The target is the two-component system response regulator QseB from Vibrionaceae, possibly a single domain of it.

Target sequence: MKVLVVEDEIVLGEQIVAGLENNGWVAELSCDGIDALYRATSEPWDAIILDLGLPKLDGLTVLKGIRDENVTCPVIILSARNELTQRVEGLNAGAMII

Starting nanobody, numbered sequentially rather than by an antibody scheme: QVQLVESGGGLVQAGGSLRLSCAASGFTSRIIAMAWYRQAPGKEREWVAAIYVKYGELKYADSVKGRFTISRDNAKNTVYLQMNSLKPEDTAVYYCYVLSRRRYWGQGTQVTVSA

A model of the two together, with the target as the first chain:
């Protein structure tokens, strides 16, 4: 029910959050990998949507850091930025690379 | 009791070098990442460089790539920032950041680069 969205493009990030909220989820946006790593490891999340295309921090490095801290919730890797609906629907299937 | 002790700041001429240190002590949980941020007068604090402790992976802001080097002494829990080819634009208060169970910030050390 609670999703961390990691996306540096504000408009896309807000669209993903809005899509999740329209489906009854609570969602919060993080715009950089350092903030995301902190938030993902300091409180519980039901899923994390993680953009690999982060300009300051490699999305794979963030994922490794999250998993090293035993955060086991599903992580959905964004590989194409315009597939919001498909990615939202993937959250219930667990972690996937999209 | 967690403590972050920064040192190495000062006044330097453009083109010069400085090395900042941040000694971290009192941590009871694993240190996940260590980083440097900076804040120039009237500007937002900005990220400079980070090291991810377990794998030693290094990341840099584009504005400092090739000029700054972050490193860590595992035995001392000390992170360094070697700053070369300094420019007046690098003038700022530099903050040590440590991510463990919580986020920790140092008090900052002033770096001033004169033309």

All structures and all shifts in binding described here are computed predictions, unconfirmed by measurement.

What happens if the nanobody takes the swap K54L in CDR2?

Result: It comes out behind the starting design in the prediction. The binder's K54 lies against the target's D68 and forms a salt bridge with it, whereas the leucine variant cannot be placed reliably on the target. Leucine has no charge to offer an aspartate, which probably explains the setback. The starting design remains the reference, the best so far, on which each step builds.

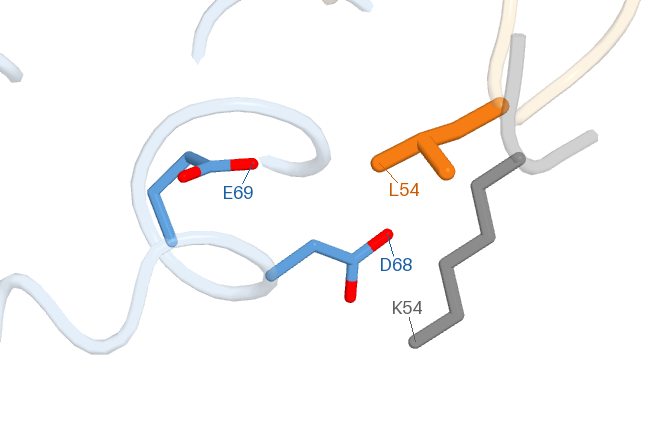
K54L is shown near the target's D68 and E69, with the old side chain gray, the new one orange and target residues blue. Here and below, any dashes link polar atoms that lie close in one sampled model; a bond that most other predictions lack is treated as absent in the text.

How does R102F, in CDR3, compare with the reference?

Result: The two come out about level in the prediction. The arginine only grazes the target's Y38, and so does the phenylalanine. Aromatic rings can stack favorably, but this position seems too peripheral for a ring to add anything. The swap is not kept.

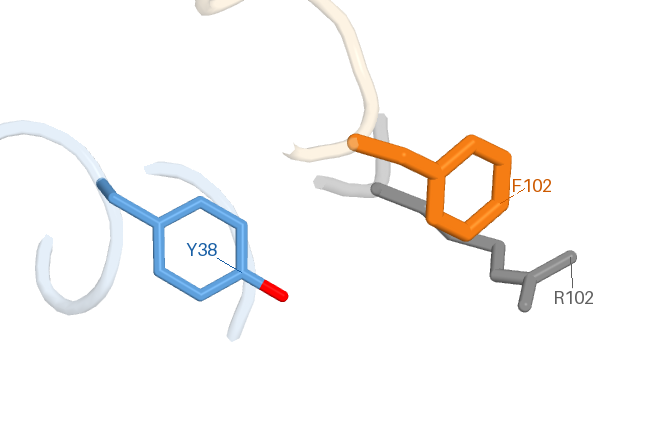
R102F is shown with the target's Y38.

What about a tyrosine one position along, R103Y?

Result: In the prediction, this swap comes out behind. The binder's R103 rests against the target's Y38, while the tyrosine variant has no dependable bound arrangement. Arginine combines a flexible stem with a flat, charged tip that suits an aromatic face, and a stiffer ring may be unable to reproduce that fit. R103 stays.

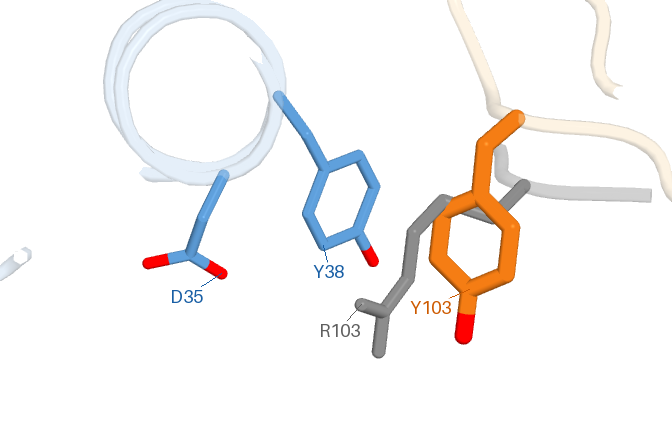
R103Y is shown with the target's D35 and Y38.

Still in CDR3, what does L99M do?

Result: It comes out ahead in the prediction. Leucine sits against the target's L37 and Y38, and methionine keeps both while also reaching I34. Its longer, unbranched side chain plausibly follows this hydrophobic stretch of helix more closely.

Elsewhere, the binder's Y52 gains a hydrogen bond to the target's D68 and leaves its L57, while the binder's K59 settles against the target's D58. The benefit may therefore be partly indirect. L99M is carried forward in the new reference.

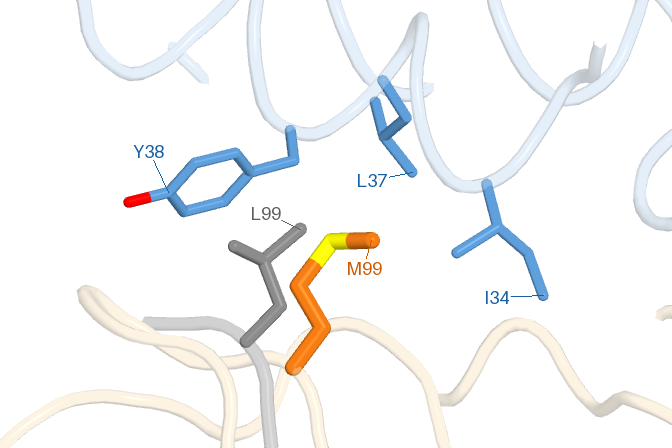
L99M is shown with the target's I34, L37 and Y38.

How does the design respond to Y97L, at the base of CDR3?

Result: The variant falls far behind in the prediction. The binder's Y97 presses on the target's I34, and with leucine in its place the position of the nanobody becomes uncertain. Both side chains can make nonpolar contacts, so the tyrosine's reach and broad ring probably matter more than hydrophobicity alone. Y97 is retained.

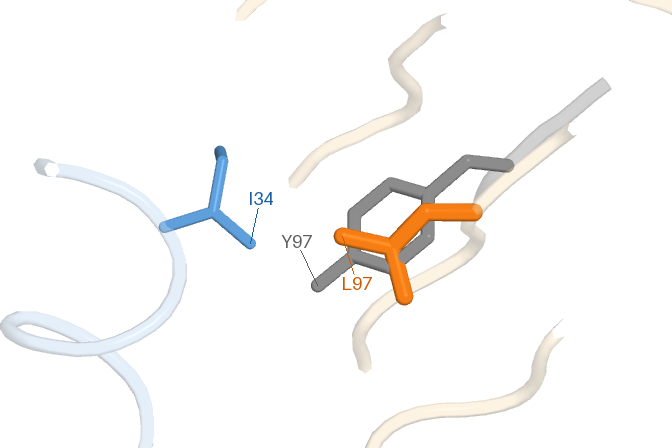
Y97L is shown with the target's I34.

Where does R101V, also in CDR3, leave the design?

Result: The prediction puts it far behind the reference. The binder's R101 merely brushes the target's Y38, yet the valine variant yields no trustworthy model of the complex. So faint a contact does not explain so large a loss. An effect on the loop's shape or the binder's charge is possible, and the arginine stays.

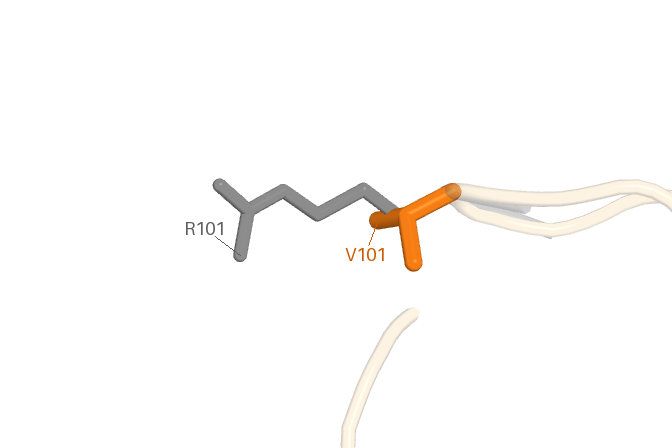
R101V is shown with the variant laid onto the earlier design's pose, with no target residue close enough to draw.

What follows from A35I, at the end of CDR1?

Result: This step comes out far behind in the prediction. The binder's A35 is only just in contact with the target's I34, and the isoleucine variant has no well-defined placement. A light contact need not mean spare room: the larger, branched side chain may crowd the target or neighboring binder residues. Alanine remains.

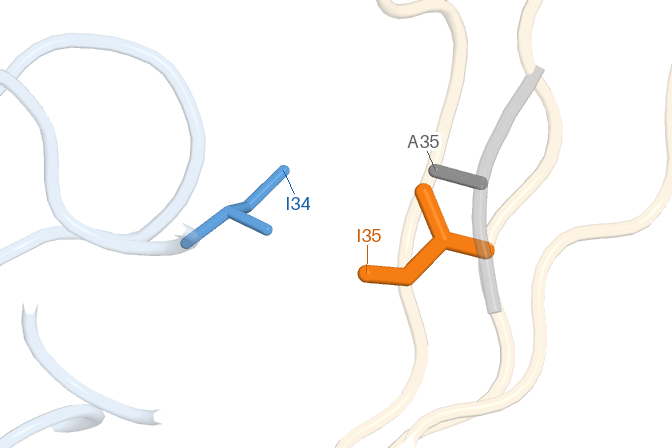
A35I is shown with the target's I34.

How does K59V, on the CDR2 side, fare?

Result: Valine comes out behind lysine in the prediction. The binder's K59 runs along a target loop, touching P55, K56, L57 and D58, with a hydrogen bond to the backbone of the target's L54 and a salt bridge to D58. Valine keeps only the packing on K56 and L57.

The binder's E57 is affected too. It trades its hydrogen bond to the target's T61 for simple packing, loses its salt bridge with K64 and ends up near the like-charged D58. Lysine appears to supply both reach and a positive charge between acidic groups, and it is kept.

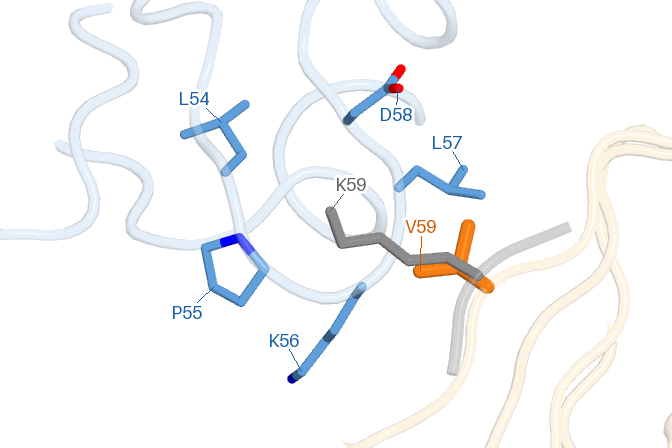
K59V is shown with the target's L54, P55, K56, L57 and D58.

Back in CDR3, what is the effect of R103S?

Result: It lands far behind in the prediction. In the current reference, R103 lies on the target's Y38 and also forms a salt bridge with D35. Serine is short and uncharged, so it is unlikely to replace either interaction, and its complex cannot be modelled with confidence. The reference is unchanged.

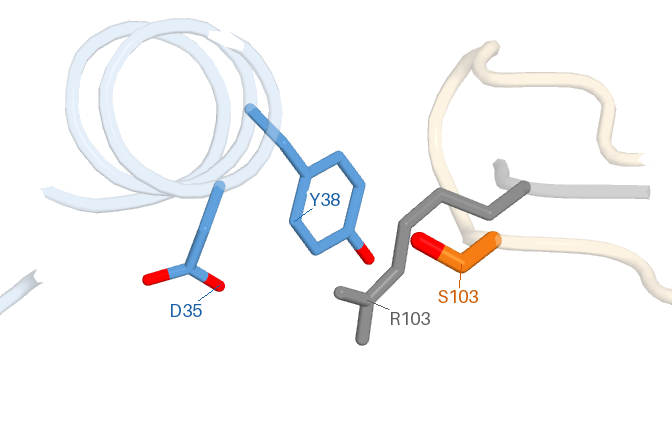
R103S is shown with the target's D35 and Y38.

What comes of exchanging one isomer for another with I32L in CDR1?

Result: The leucine design comes out far ahead in the prediction. Isoleucine contacts the target's L37 and E69, while leucine packs only against E69. Meanwhile, the binder's E57 gains packing on the target's T61, and the binder's Y52 loses its hydrogen bond to D68.

These contacts do not account for the size of the gain. Leucine branches farther from the backbone, which might let the loop sit more comfortably. I32L joins L99M in the reference.

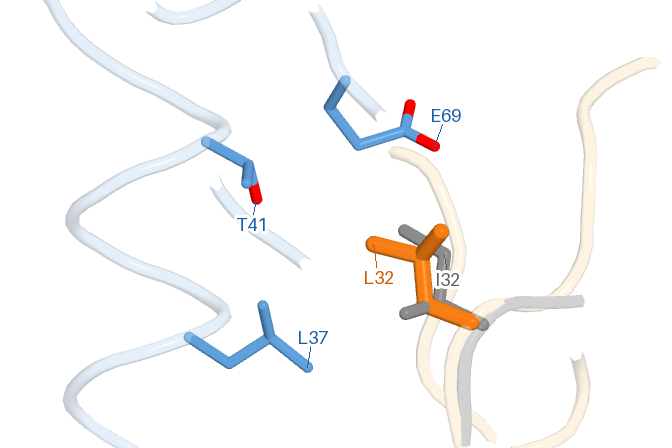
I32L is shown with the target's L37, T41 and E69.

What does Y52D do in CDR2?

Result: The aspartate variant comes out behind in the prediction. The binder's Y52 spans the target's L37, T61 and G65, whereas aspartate reaches only T61. A short, charged group is probably a poor substitute for a ring over this uncharged patch.

The binder's L32 picks up the target's L37, and its E57 gains a hydrogen bond to the backbone of the target's D58. However, E57 also approaches that residue's negative charge and gives up its packing on T61 and its salt bridge with K64. Y52 stays.

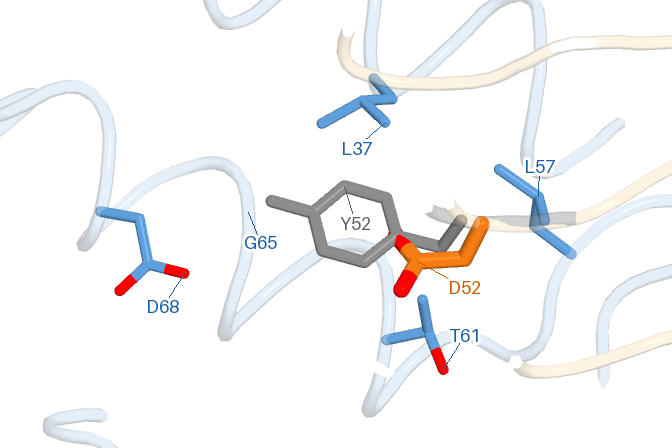
Y52D is shown with the target's L37, L57, T61, G65 and D68.

How does CDR3 take a proline, R103P?

Result: In the prediction it trails far behind. The arginine lies against the target's Y38, but no convincing complex emerges with proline. As with serine, the long, charged side chain is gone, and proline's restricted backbone may also distort the loop. The swap is dropped.

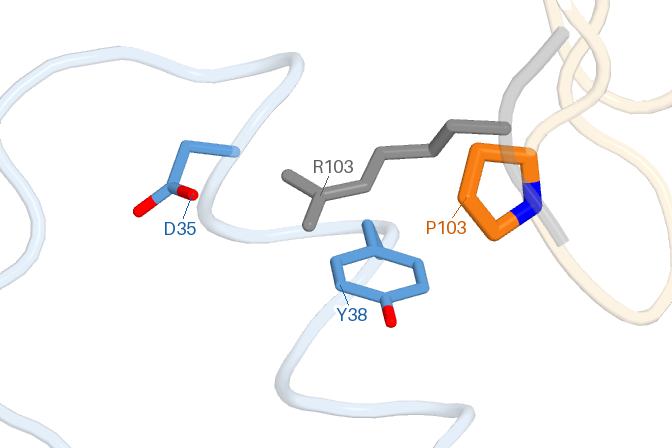
R103P is shown with the target's D35 and Y38.

And what if the charge there is reversed, with R103D?

Result: This variant comes out behind in the prediction. Aspartate still packs against the target's Y38, as arginine does, so touching that ring is evidently not enough. An acid could not form the salt bridge with the target's D35 that arginine makes in some models. Yet neutral serine and proline suffer larger setbacks, so charge is unlikely to be the whole explanation. R103 remains.

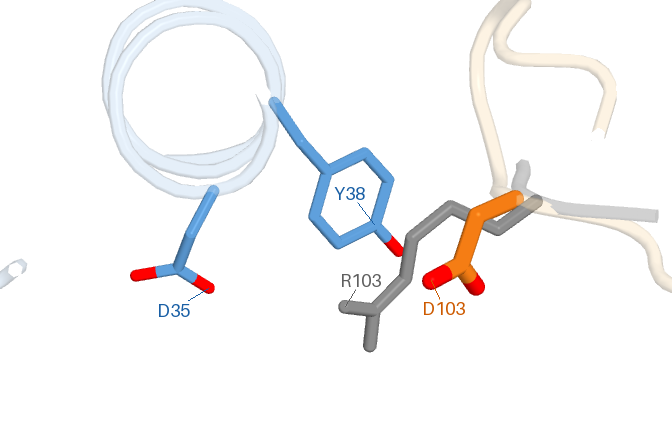
R103D is shown with the target's D35 and Y38.

What does the prediction make of R101L in the same loop?

Result: Leucine comes out behind the reference. The binder's R101 skims the target's Y38 and S42, and leucine retains just a faint touch on Y38. Those contacts say little about the loss. Since valine also loses ground here, arginine's polarity or charge may help in a way that direct contacts do not reveal. It is kept.

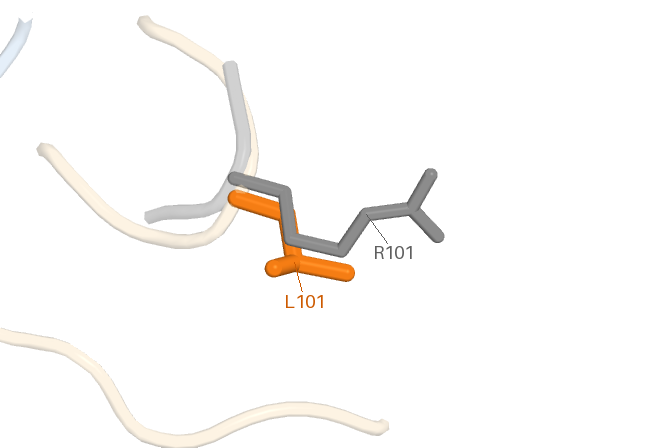
R101L is shown, with no target residue near enough to be drawn.

In CDR1, how does L32N compare?

Result: The prediction places asparagine behind leucine. The binder's L32 packs against the target's E69, which asparagine hardly reaches. Even a glutamate has a nonpolar stem, and leucine may cover it better than a small polar amide can. Taken with the isoleucine comparison, this suggests that both shape and nonpolar character count here. L32 stays.

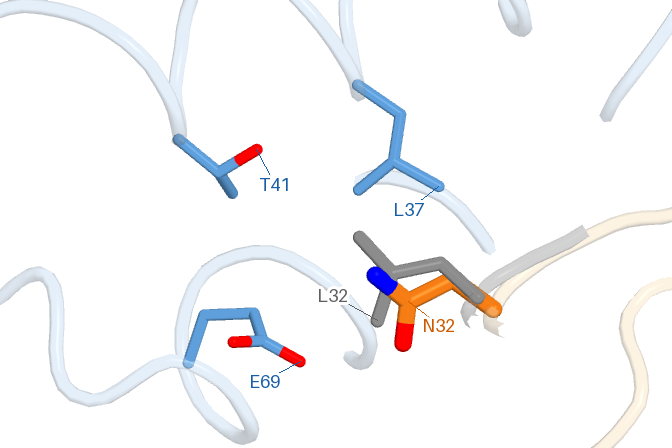
L32N is shown with the target's L37, T41 and E69.

What happens next door, with A33V?

Result: Valine comes out ahead in the prediction. The binder's A33 has no consistent contact with the target, while valine packs against I34. The added methyl groups probably fill space beside a hydrophobic residue that the binder's Y97 and M99 already touch. A33V is carried forward.

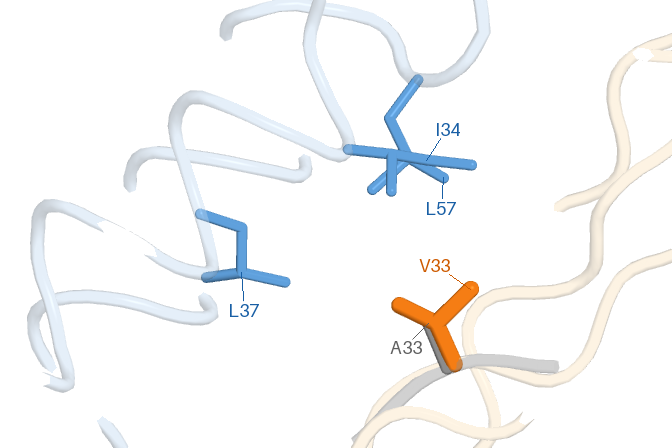
A33V is shown with the target's I34, L37 and L57.

The best design overall combines L99M, I32L and A33V. It comes out far ahead of the start in the prediction, with a confidently modelled interface.

Final sequence: QVQLVESGGGLVQAGGSLRLSCAASGFTSRILVMAWYRQAPGKEREWVAAIYVKYGELKYADSVKGRFTISRDNAKNTVYLQMNSLKPEDTAVYYCYVMSRRRYWGQGTQVTVSA

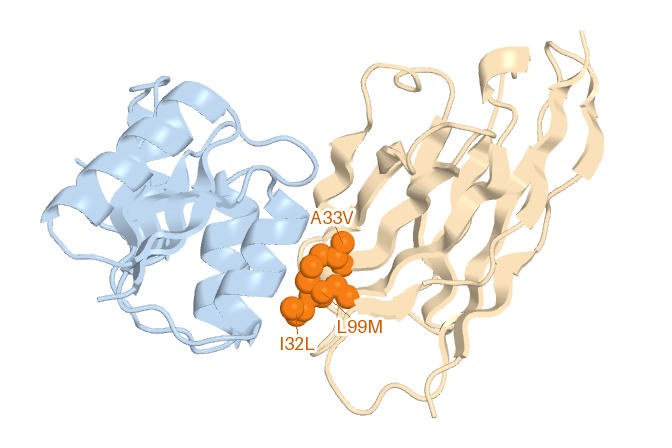
The final complex is shown with the target pale blue, the binder pale orange and the side chains that differ from the start as orange spheres.

What, then, does this target want from a binder? The predictions favor well-fitted nonpolar side chains over its I34, L37 and Y38: valine at binder position 33, tyrosine at 97 and flexible methionine at 99, with arginine at 103 lying on Y38. They also favor the tyrosine ring at 52 across the target's L37, T61 and G65, and leucine at 32 against its E69.

Around that packing, the predictions favor complementary charges, with the binder's K54 meeting the target's D68 and its K59 meeting D58. The model also pairs the binder's R30 with E69, Y55 with K64 and D68, E57 with T61 and K64, and W47 with K56, although no step swaps these binder residues.

The predictions argue against replacing the lysines at 54 and 59 or the arginine at 101 with aliphatic residues, and against every replacement tried at 103. They likewise disfavor leucine at 97, aspartate at 52, asparagine at 32 and the bulk of isoleucine at 35. What they reward are modest changes in hydrophobic shape that leave the salt bridges and aromatic contacts in place.